# Nanobody side-chain swaps against CutA1

The target is the divalent ion tolerance protein CutA1 from Burkholderiaceae.

Target sequence: MISNIVNAQGLDHMTDTVVLILTTLPSTEAAATLSRQALDTKFAACVTQFAPVHSRYFWQGKFEETEEIVLLFKTTVEMAPKLKEWIARHHPYQTPEILSWPTSAHPAYAQWVAATGLQ

Starting nanobody, numbered sequentially along the chain: QVQLVEYGGGSVQAGGYLRLSCVASGSIFSTYGMGWYRQAPGKERELVASINSYGVTLYADSVKGRFTISRDNAKNTVYLQMNSLKPEDTAVYYCAAILGPKLIPDYWGQGTQVTVSS

Here is the predicted structure of the unmutated complex.
Amino acid sequence: MISNIVNAQGLDHMTDTVVLILTTLPSTEAAATLSRQALDTKFAACVTQFAPVHSRYFWQGKFEETEEIVLLFKTTVEMAPKLKEWIARHHPYQTPEILSWPTSAHPAYAQWVAATGLQ
Amino acid sequence: QVQLVEYGGGSVQAGGYLRLSCVASGSIFSTYGMGWYRQAPGKERELVASINSYGVTLYADSVKGRFTISRDNAKNTVYLQMNSLKPEDTAVYYCAAILGPKLIPDYWGQGTQVTVSS
């Protein structure tokens, strides 16, 4: 098929882009709650919850280790700012870890993600 | 720079209720997450409930449905309504202010004793 979005130089284009957003939560229940609420907004198409992890860091000169749950949200370039703001406002931490980056996605998956905001 | 003072501790019978309050001074209360922690004798201090500056709450499993955290930014006060108290809730209760990452408090109150008799 030669009718894919034209880019004669092989550059990435926005139609195959999915934005990933990562955050961490203090418990499985908090993660499940945030995931469901985020999906209800239609700002995210999918949220993947990981098995519990350990976060290690220094705080005020002390070594800290905290058990957490990682969430990975999938959304569009257009919705990512709204989703990040929404996560920050609904997150149980005062200063939550909220990281985002664009990815090159399988075209059918990117199209499915893009369709989420239409409802 | 933030000072926290707990009020409302005391002794009650099982099934009873108490309301704790924590008044903050010295800094802008509205920018902090607030929490209640407790420590029973011989045990580690544990989170009971937290409420961030947006009003998002988190509860320990052992208190869900019985305890309610709330805040009044105009009065620089965080509350813990404790209903259906059990002997297992006996502990020193500490107010905490949280600005850093995760739920690690920056400041602690001096604590107030709650005793629940059977």

All structures and outcomes here come from computation, and none has been measured in the laboratory.

## Step 1: I104V

The CDR3 swap I104V leaves predicted binding about the same, so the starting design remains the incumbent. Isoleucine lies against target Y57, W59 and E64. The shorter valine lets go of Y57, but binder P101 picks that residue up, which may offset the loss.

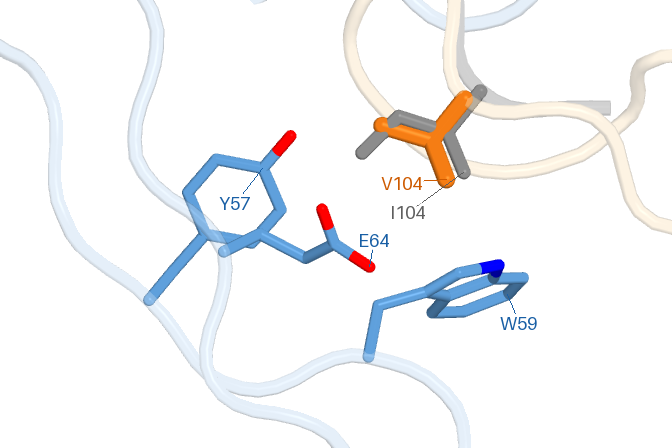
I104V, with the old side chain in gray, the new one in orange and target Y57, W59 and E64 in blue. The close-ups each come from a single predicted structure, whose polar contacts are dashed; the text follows the consensus of the predictions, so the two can differ.

## Step 2: L58Y and G100Y

Together, L58Y in CDR2 and G100Y in CDR3 are expected to help, and both enter the incumbent. Leucine rests on target P26 alone, whereas tyrosine also reaches S27 and A30. Glycine only grazes target W59 and T95, and its replacement supplies a ring that settles against both.

Elsewhere, binder N52, P101 and D106 gain packing with target Q94, Y57 and W59, respectively. Covering more surface probably accounts for the gain, though neither swap can be credited alone.

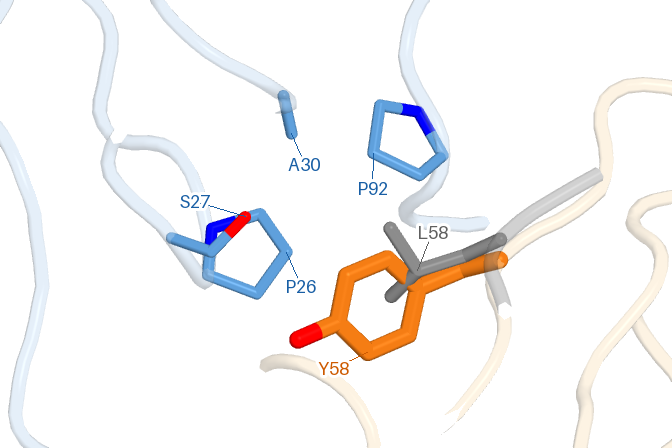
L58Y beside target P26, S27, A30 and P92.

## Step 3: V56L and D106E

The variant with V56L in CDR2 and D106E in CDR3 underperforms the incumbent in silico and is dropped. Each side chain grows by one carbon without finding a new partner: binder position 56 still meets target H90, H91 and P92, and position 106 still meets target W59. Binder N52 loses a hydrogen bond to the backbone of target Y93, so the extra bulk may nudge CDR2 out of place.

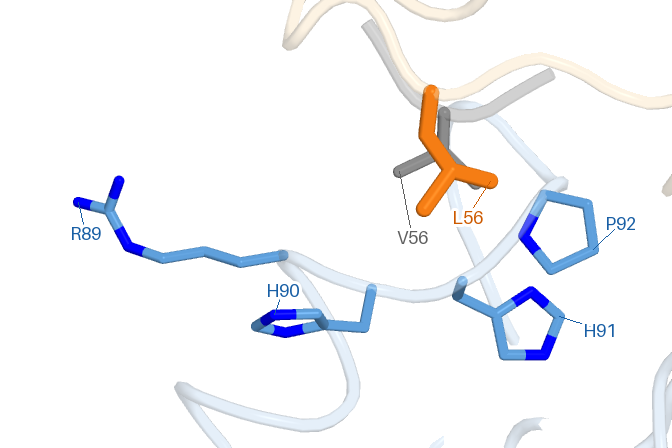
V56L beside target R89, H90, H91 and P92.

## Step 4: N52F and S53Q

Swapping two CDR2 neighbors, N52F and S53Q, is predicted to weaken binding greatly, and neither is kept. In the incumbent, N52 hydrogen-bonds to the target backbone at H91 and Y93, while S53 bonds to target Q94 through both backbone and side chain.

The variant cannot be placed reliably on the target. Phenylalanine lacks asparagine's bonding groups, and two larger residues may not fit this close to the target loop.

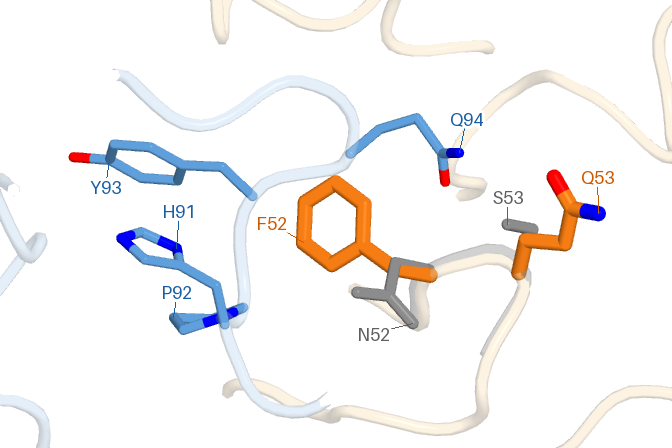
N52F and S53Q laid onto the incumbent's pose, near target H91, P92, Y93 and Q94.

## Step 5: Y32I and I98W

Y32I in CDR1 with I98W in CDR3 is expected to hurt badly, so the incumbent stands. Both original residues only brush target Q94, and the variant has no trustworthy modelled pose, so contacts do not explain the result. These residues may instead support the shape of the binder's own loops.

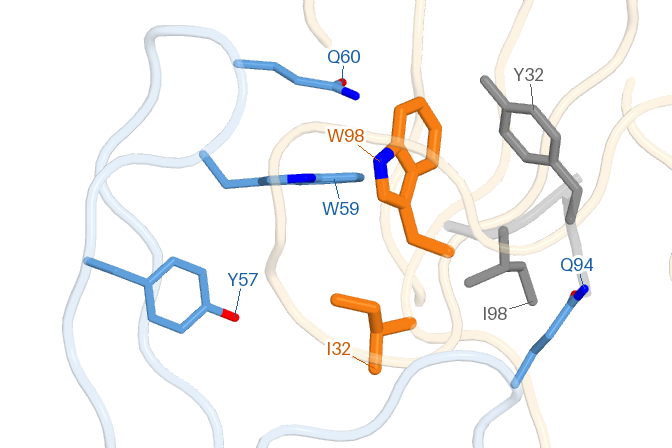
I98W and Y32I, with target Y57, W59, Q60 and Q94.

## Step 6: Y54T, Y58H and P105L

Combining Y54T and Y58H in CDR2 with P105L in CDR3 underperforms by a wide margin in silico, and all three are discarded. In the incumbent, Y54 leans on target R89, Y58 covers target P26, S27 and A30, and P105 skims target W59 and Q60.

No dependable binding arrangement emerges for the variant. Shrinking two tyrosines could cost packing and removing proline could loosen CDR3, but the effects cannot be separated.

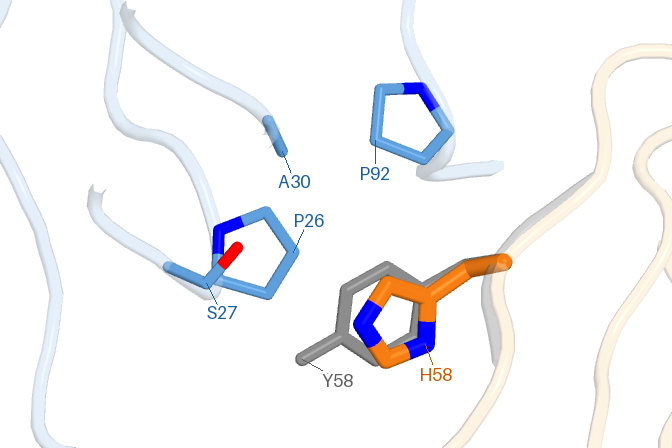
Y58H laid onto the incumbent's pose, near target P26, S27, A30 and P92.

## Step 7: I104W

On its own, I104W in CDR3 is predicted to weaken binding, so isoleucine stays. Tryptophan keeps the contacts with target Y57, W59 and E64 and adds a hydrogen bond to Y57. However, binder N52 again loses its bond to the target Y93 backbone. Accommodating the large ring may shift the binder enough to outweigh the local gain.

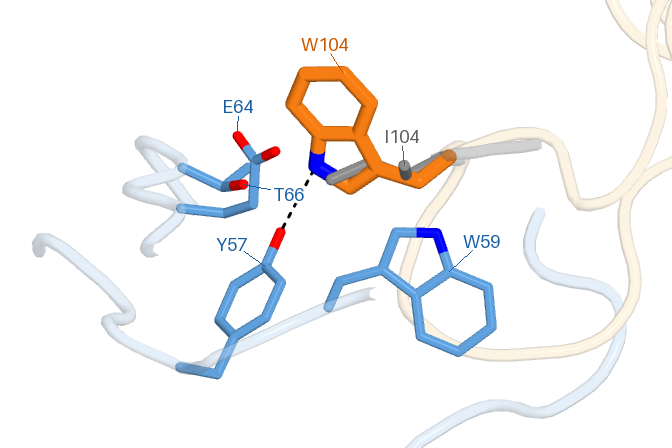
I104W beside target Y57, W59, E64 and T66.

## Step 8: Y58M and Y100R

A large loss in predicted binding follows Y58M in CDR2 and Y100R in CDR3, and the incumbent keeps its tyrosines. Methionine trades target S27 for P92. Arginine stays on target W59 and forms a salt bridge with E64, but leaves T95.

Binder L99 also loses its backbone hydrogen bond to target T95, and binder K102 its salt bridge with target E97. CDR3 appears to rearrange, and neither the new charge pair nor added packing around target T66 seems to compensate.

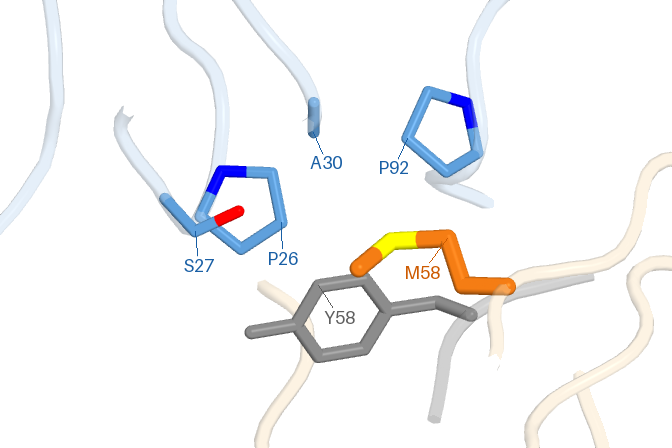
Y58M beside target P26, S27, A30 and P92.

## Step 9: L103F

With L103F in CDR3, the design outperforms the incumbent in silico and replaces it. Phenylalanine retains leucine's contacts with target P26 and Y93 and adds P92, with no other contact changing. Aromatic faces sit well against proline rings, so a fuller fit to this nonpolar patch is the likely reason.

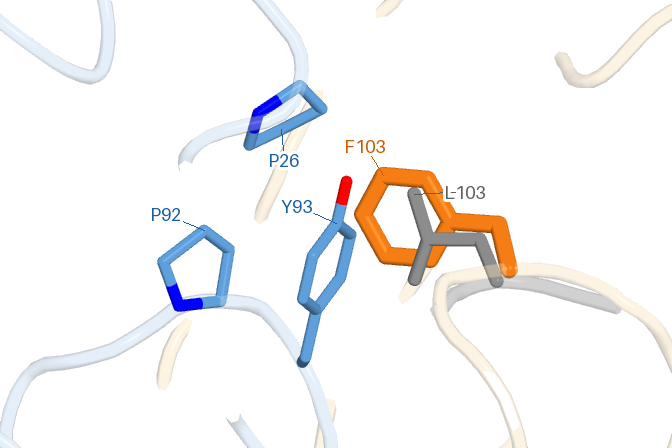
L103F beside target P26, P92 and Y93.

## Step 10: P101H

The single CDR3 swap P101H is expected to hurt severely and is set aside. Histidine touches target Y57 and W59, as proline does, and adds a hydrogen bond to Y57.

The surrounding contacts reshuffle. Binder L99 loses its backbone bond to target T95 and binder Y100 its packing there, while binder K102 gains contacts with target Q94 and T95. This suggests that proline's rigidity helps position this version of the loop.

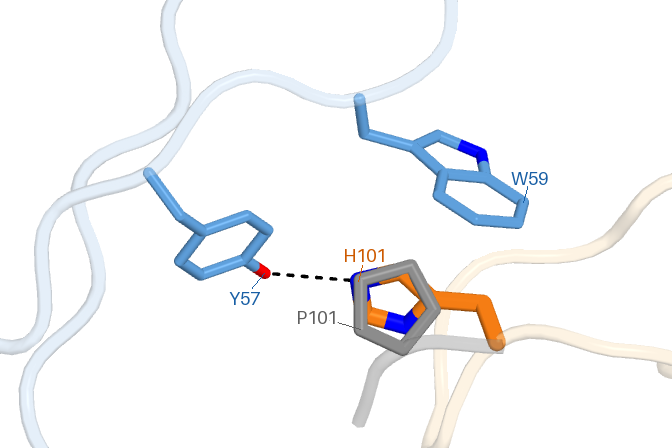
P101H beside target Y57 and W59.

## Step 11: G33A, P101H and K102G

G33A in CDR1, joined by P101H and K102G in CDR3, is predicted to strengthen binding, and all three are carried forward. Alanine preserves the backbone hydrogen bond to target Q94, and histidine lies against target Y57 and W59. Glycine gives up lysine's packing and its salt bridges with target E68 and E97, and hardly reaches Y93.

Binder Y100 slips off target T95, but binder L99 gains a backbone-to-backbone bond there. Since P101H alone fares poorly, its effect evidently depends on context. A flexible glycine next door may let the loop accommodate histidine, although G33A could also contribute.

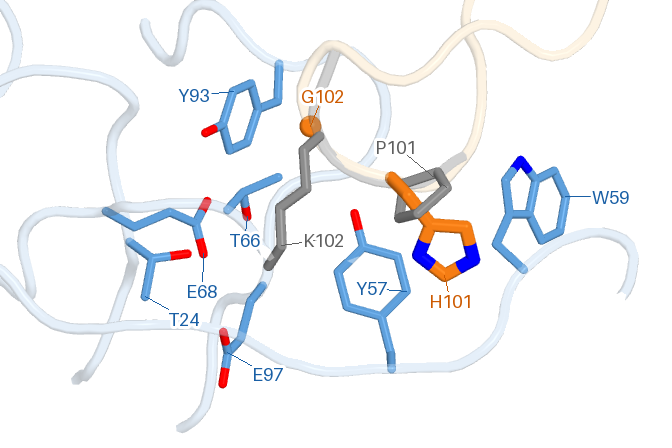
K102G and P101H among target residues including Y57, W59, E68, Y93 and E97.

## Step 12: Y32H, S53Y and G102L

Spanning all three CDRs, Y32H, S53Y and G102L underperform heavily in silico and are not adopted. Binder position 32 remains at the fringe of target Q94, while tyrosine at 53 keeps the backbone bond to Q94 but loses serine's side-chain bond.

Leucine gains packing against target Y57, T66, E68 and Y93, yet binder H101 leaves target Y57 and W59 for Y93. Either the lost bond or the displaced histidine could be responsible.

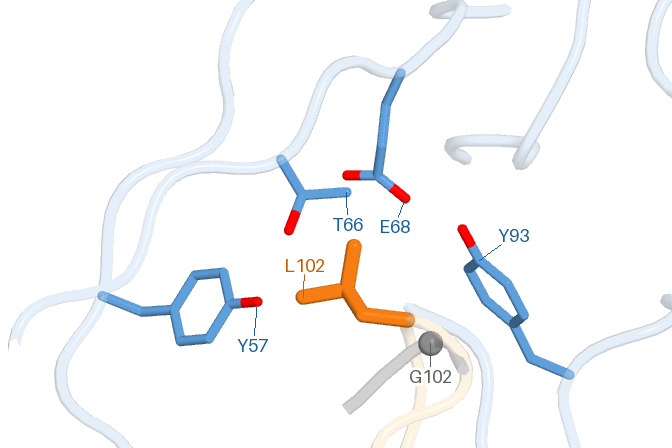
G102L beside target Y57, T66, E68 and Y93.

## Step 13: A33G, S53T and G102S

Much weaker binding is predicted for A33G, S53T and G102S, again one swap per CDR, so the incumbent is unchanged. The hydrogen bonds to target Q94 survive, threonine adds packing there, and the new serine bonds to target Y57 and touches Y93.

Binder H101 loses target W59, but the contacts otherwise say little about so large a drop. The loop may need glycine at 102 when histidine precedes it, though no step isolates this.

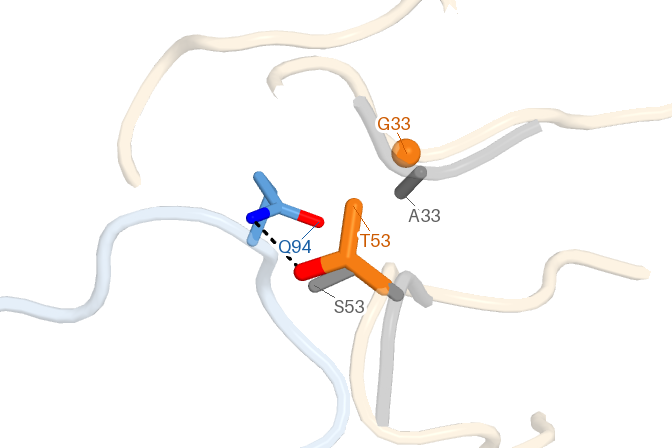
S53T and A33G beside target Q94.

## Step 14: S50D, Y58T and L99V

S50D and Y58T in CDR2, together with L99V in CDR3, are expected to hurt greatly, and none is retained. In the incumbent, S50 has no stable target contact, Y58 covers target P26, S27 and A30, and the L99 backbone bonds to target T95.

The variant's placement is too uncertain to interpret. A partly buried charge, lost aromatic packing or a branched valine straining the backbone could each play a part.

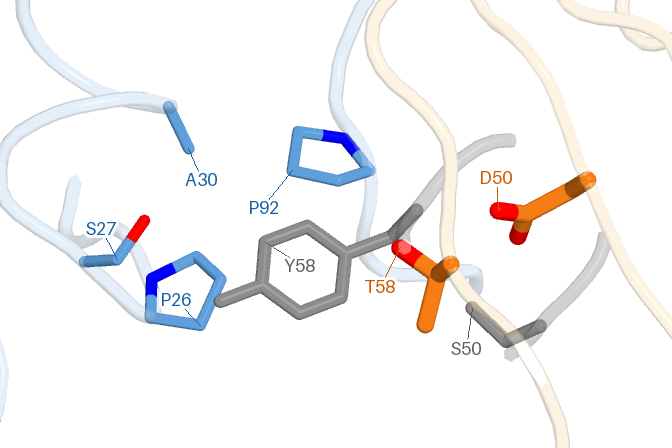
Y58T and S50D, with target P26, S27, A30 and P92.

## Step 15: F103I

F103I in CDR3 underperforms sharply in silico, and phenylalanine stays. Isoleucine holds on to target Y93 but loses P26 and P92, and a new backbone bond from binder D106 to target Q60 does not make up the difference. Along with L103F, this suggests that the position rewards a side chain able to span both prolines.

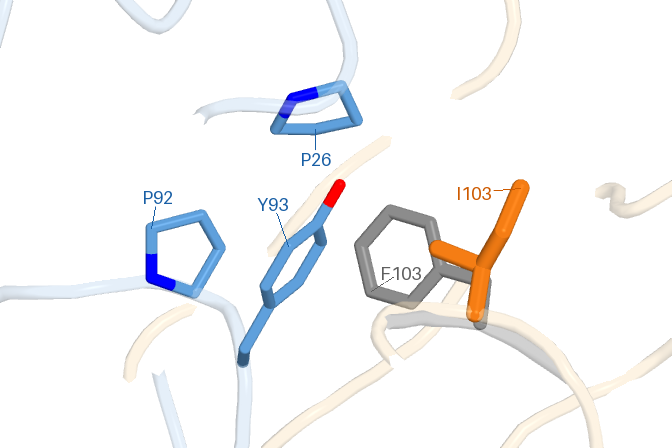
F103I beside target P26, P92 and Y93.

## Step 16: I104V

Repeated in the altered CDR3, I104V makes no appreciable difference in silico, so the incumbent holds. Isoleucine now rests only on target W59, and valine does the same. The extra carbon appears dispensable.

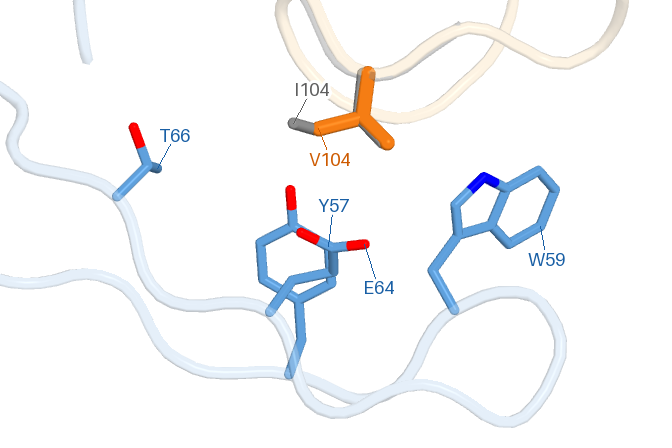
I104V beside target Y57, W59, E64 and T66.

## The resulting design

The best design overall is the one from step 11, carrying G33A, L58Y, G100Y, P101H, K102G and L103F. It far outperforms the starting nanobody in silico, and its interface is modelled with confidence.

Final sequence: QVQLVEYGGGSVQAGGYLRLSCVASGSIFSTYAMGWYRQAPGKERELVASINSYGVTYYADSVKGRFTISRDNAKNTVYLQMNSLKPEDTAVYYCAAILYHGFIPDYWGQGTQVTVSS

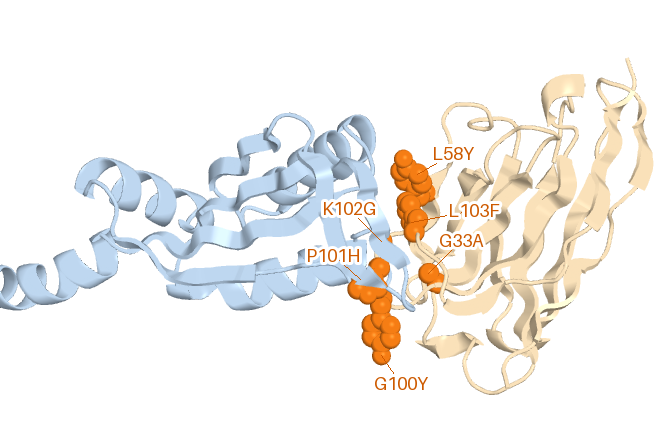
The whole final complex, with the target in pale blue, the binder in pale orange and side chains that differ from the start as orange spheres.

## What CutA1 wants from a binder

The predictions favor a hydrogen-bonded grip on the target loop from H91 to T95. The backbones of binder T31, A33 and S53 hold target Q94, binder N52 bonds to the target H91 backbone, and the binder L99 backbone pairs with target T95. Small polar side chains suit positions 52 and 53. Every variant replacing them scores far lower, though always alongside other swaps.

Around this grip, the predictions favor rings. The clearest case is binder F103 against target P26, P92 and Y93, where leucine and isoleucine both do less well. Binder Y58 on target P26, S27 and A30 and binder Y100 on target W59 are supported as a pair. Binder Y54 and V56 cover target R89 to P92, and a medium aliphatic residue suffices at binder position 104. Histidine at 101 is favored only in the company of A33 and G102.

The models argue against tryptophan at 104, P101H alone, and the paired replacement of binder Y32 and I98. They also discourage gaining a side-chain hydrogen bond or salt bridge at the cost of the backbone bonds that hold the target loop.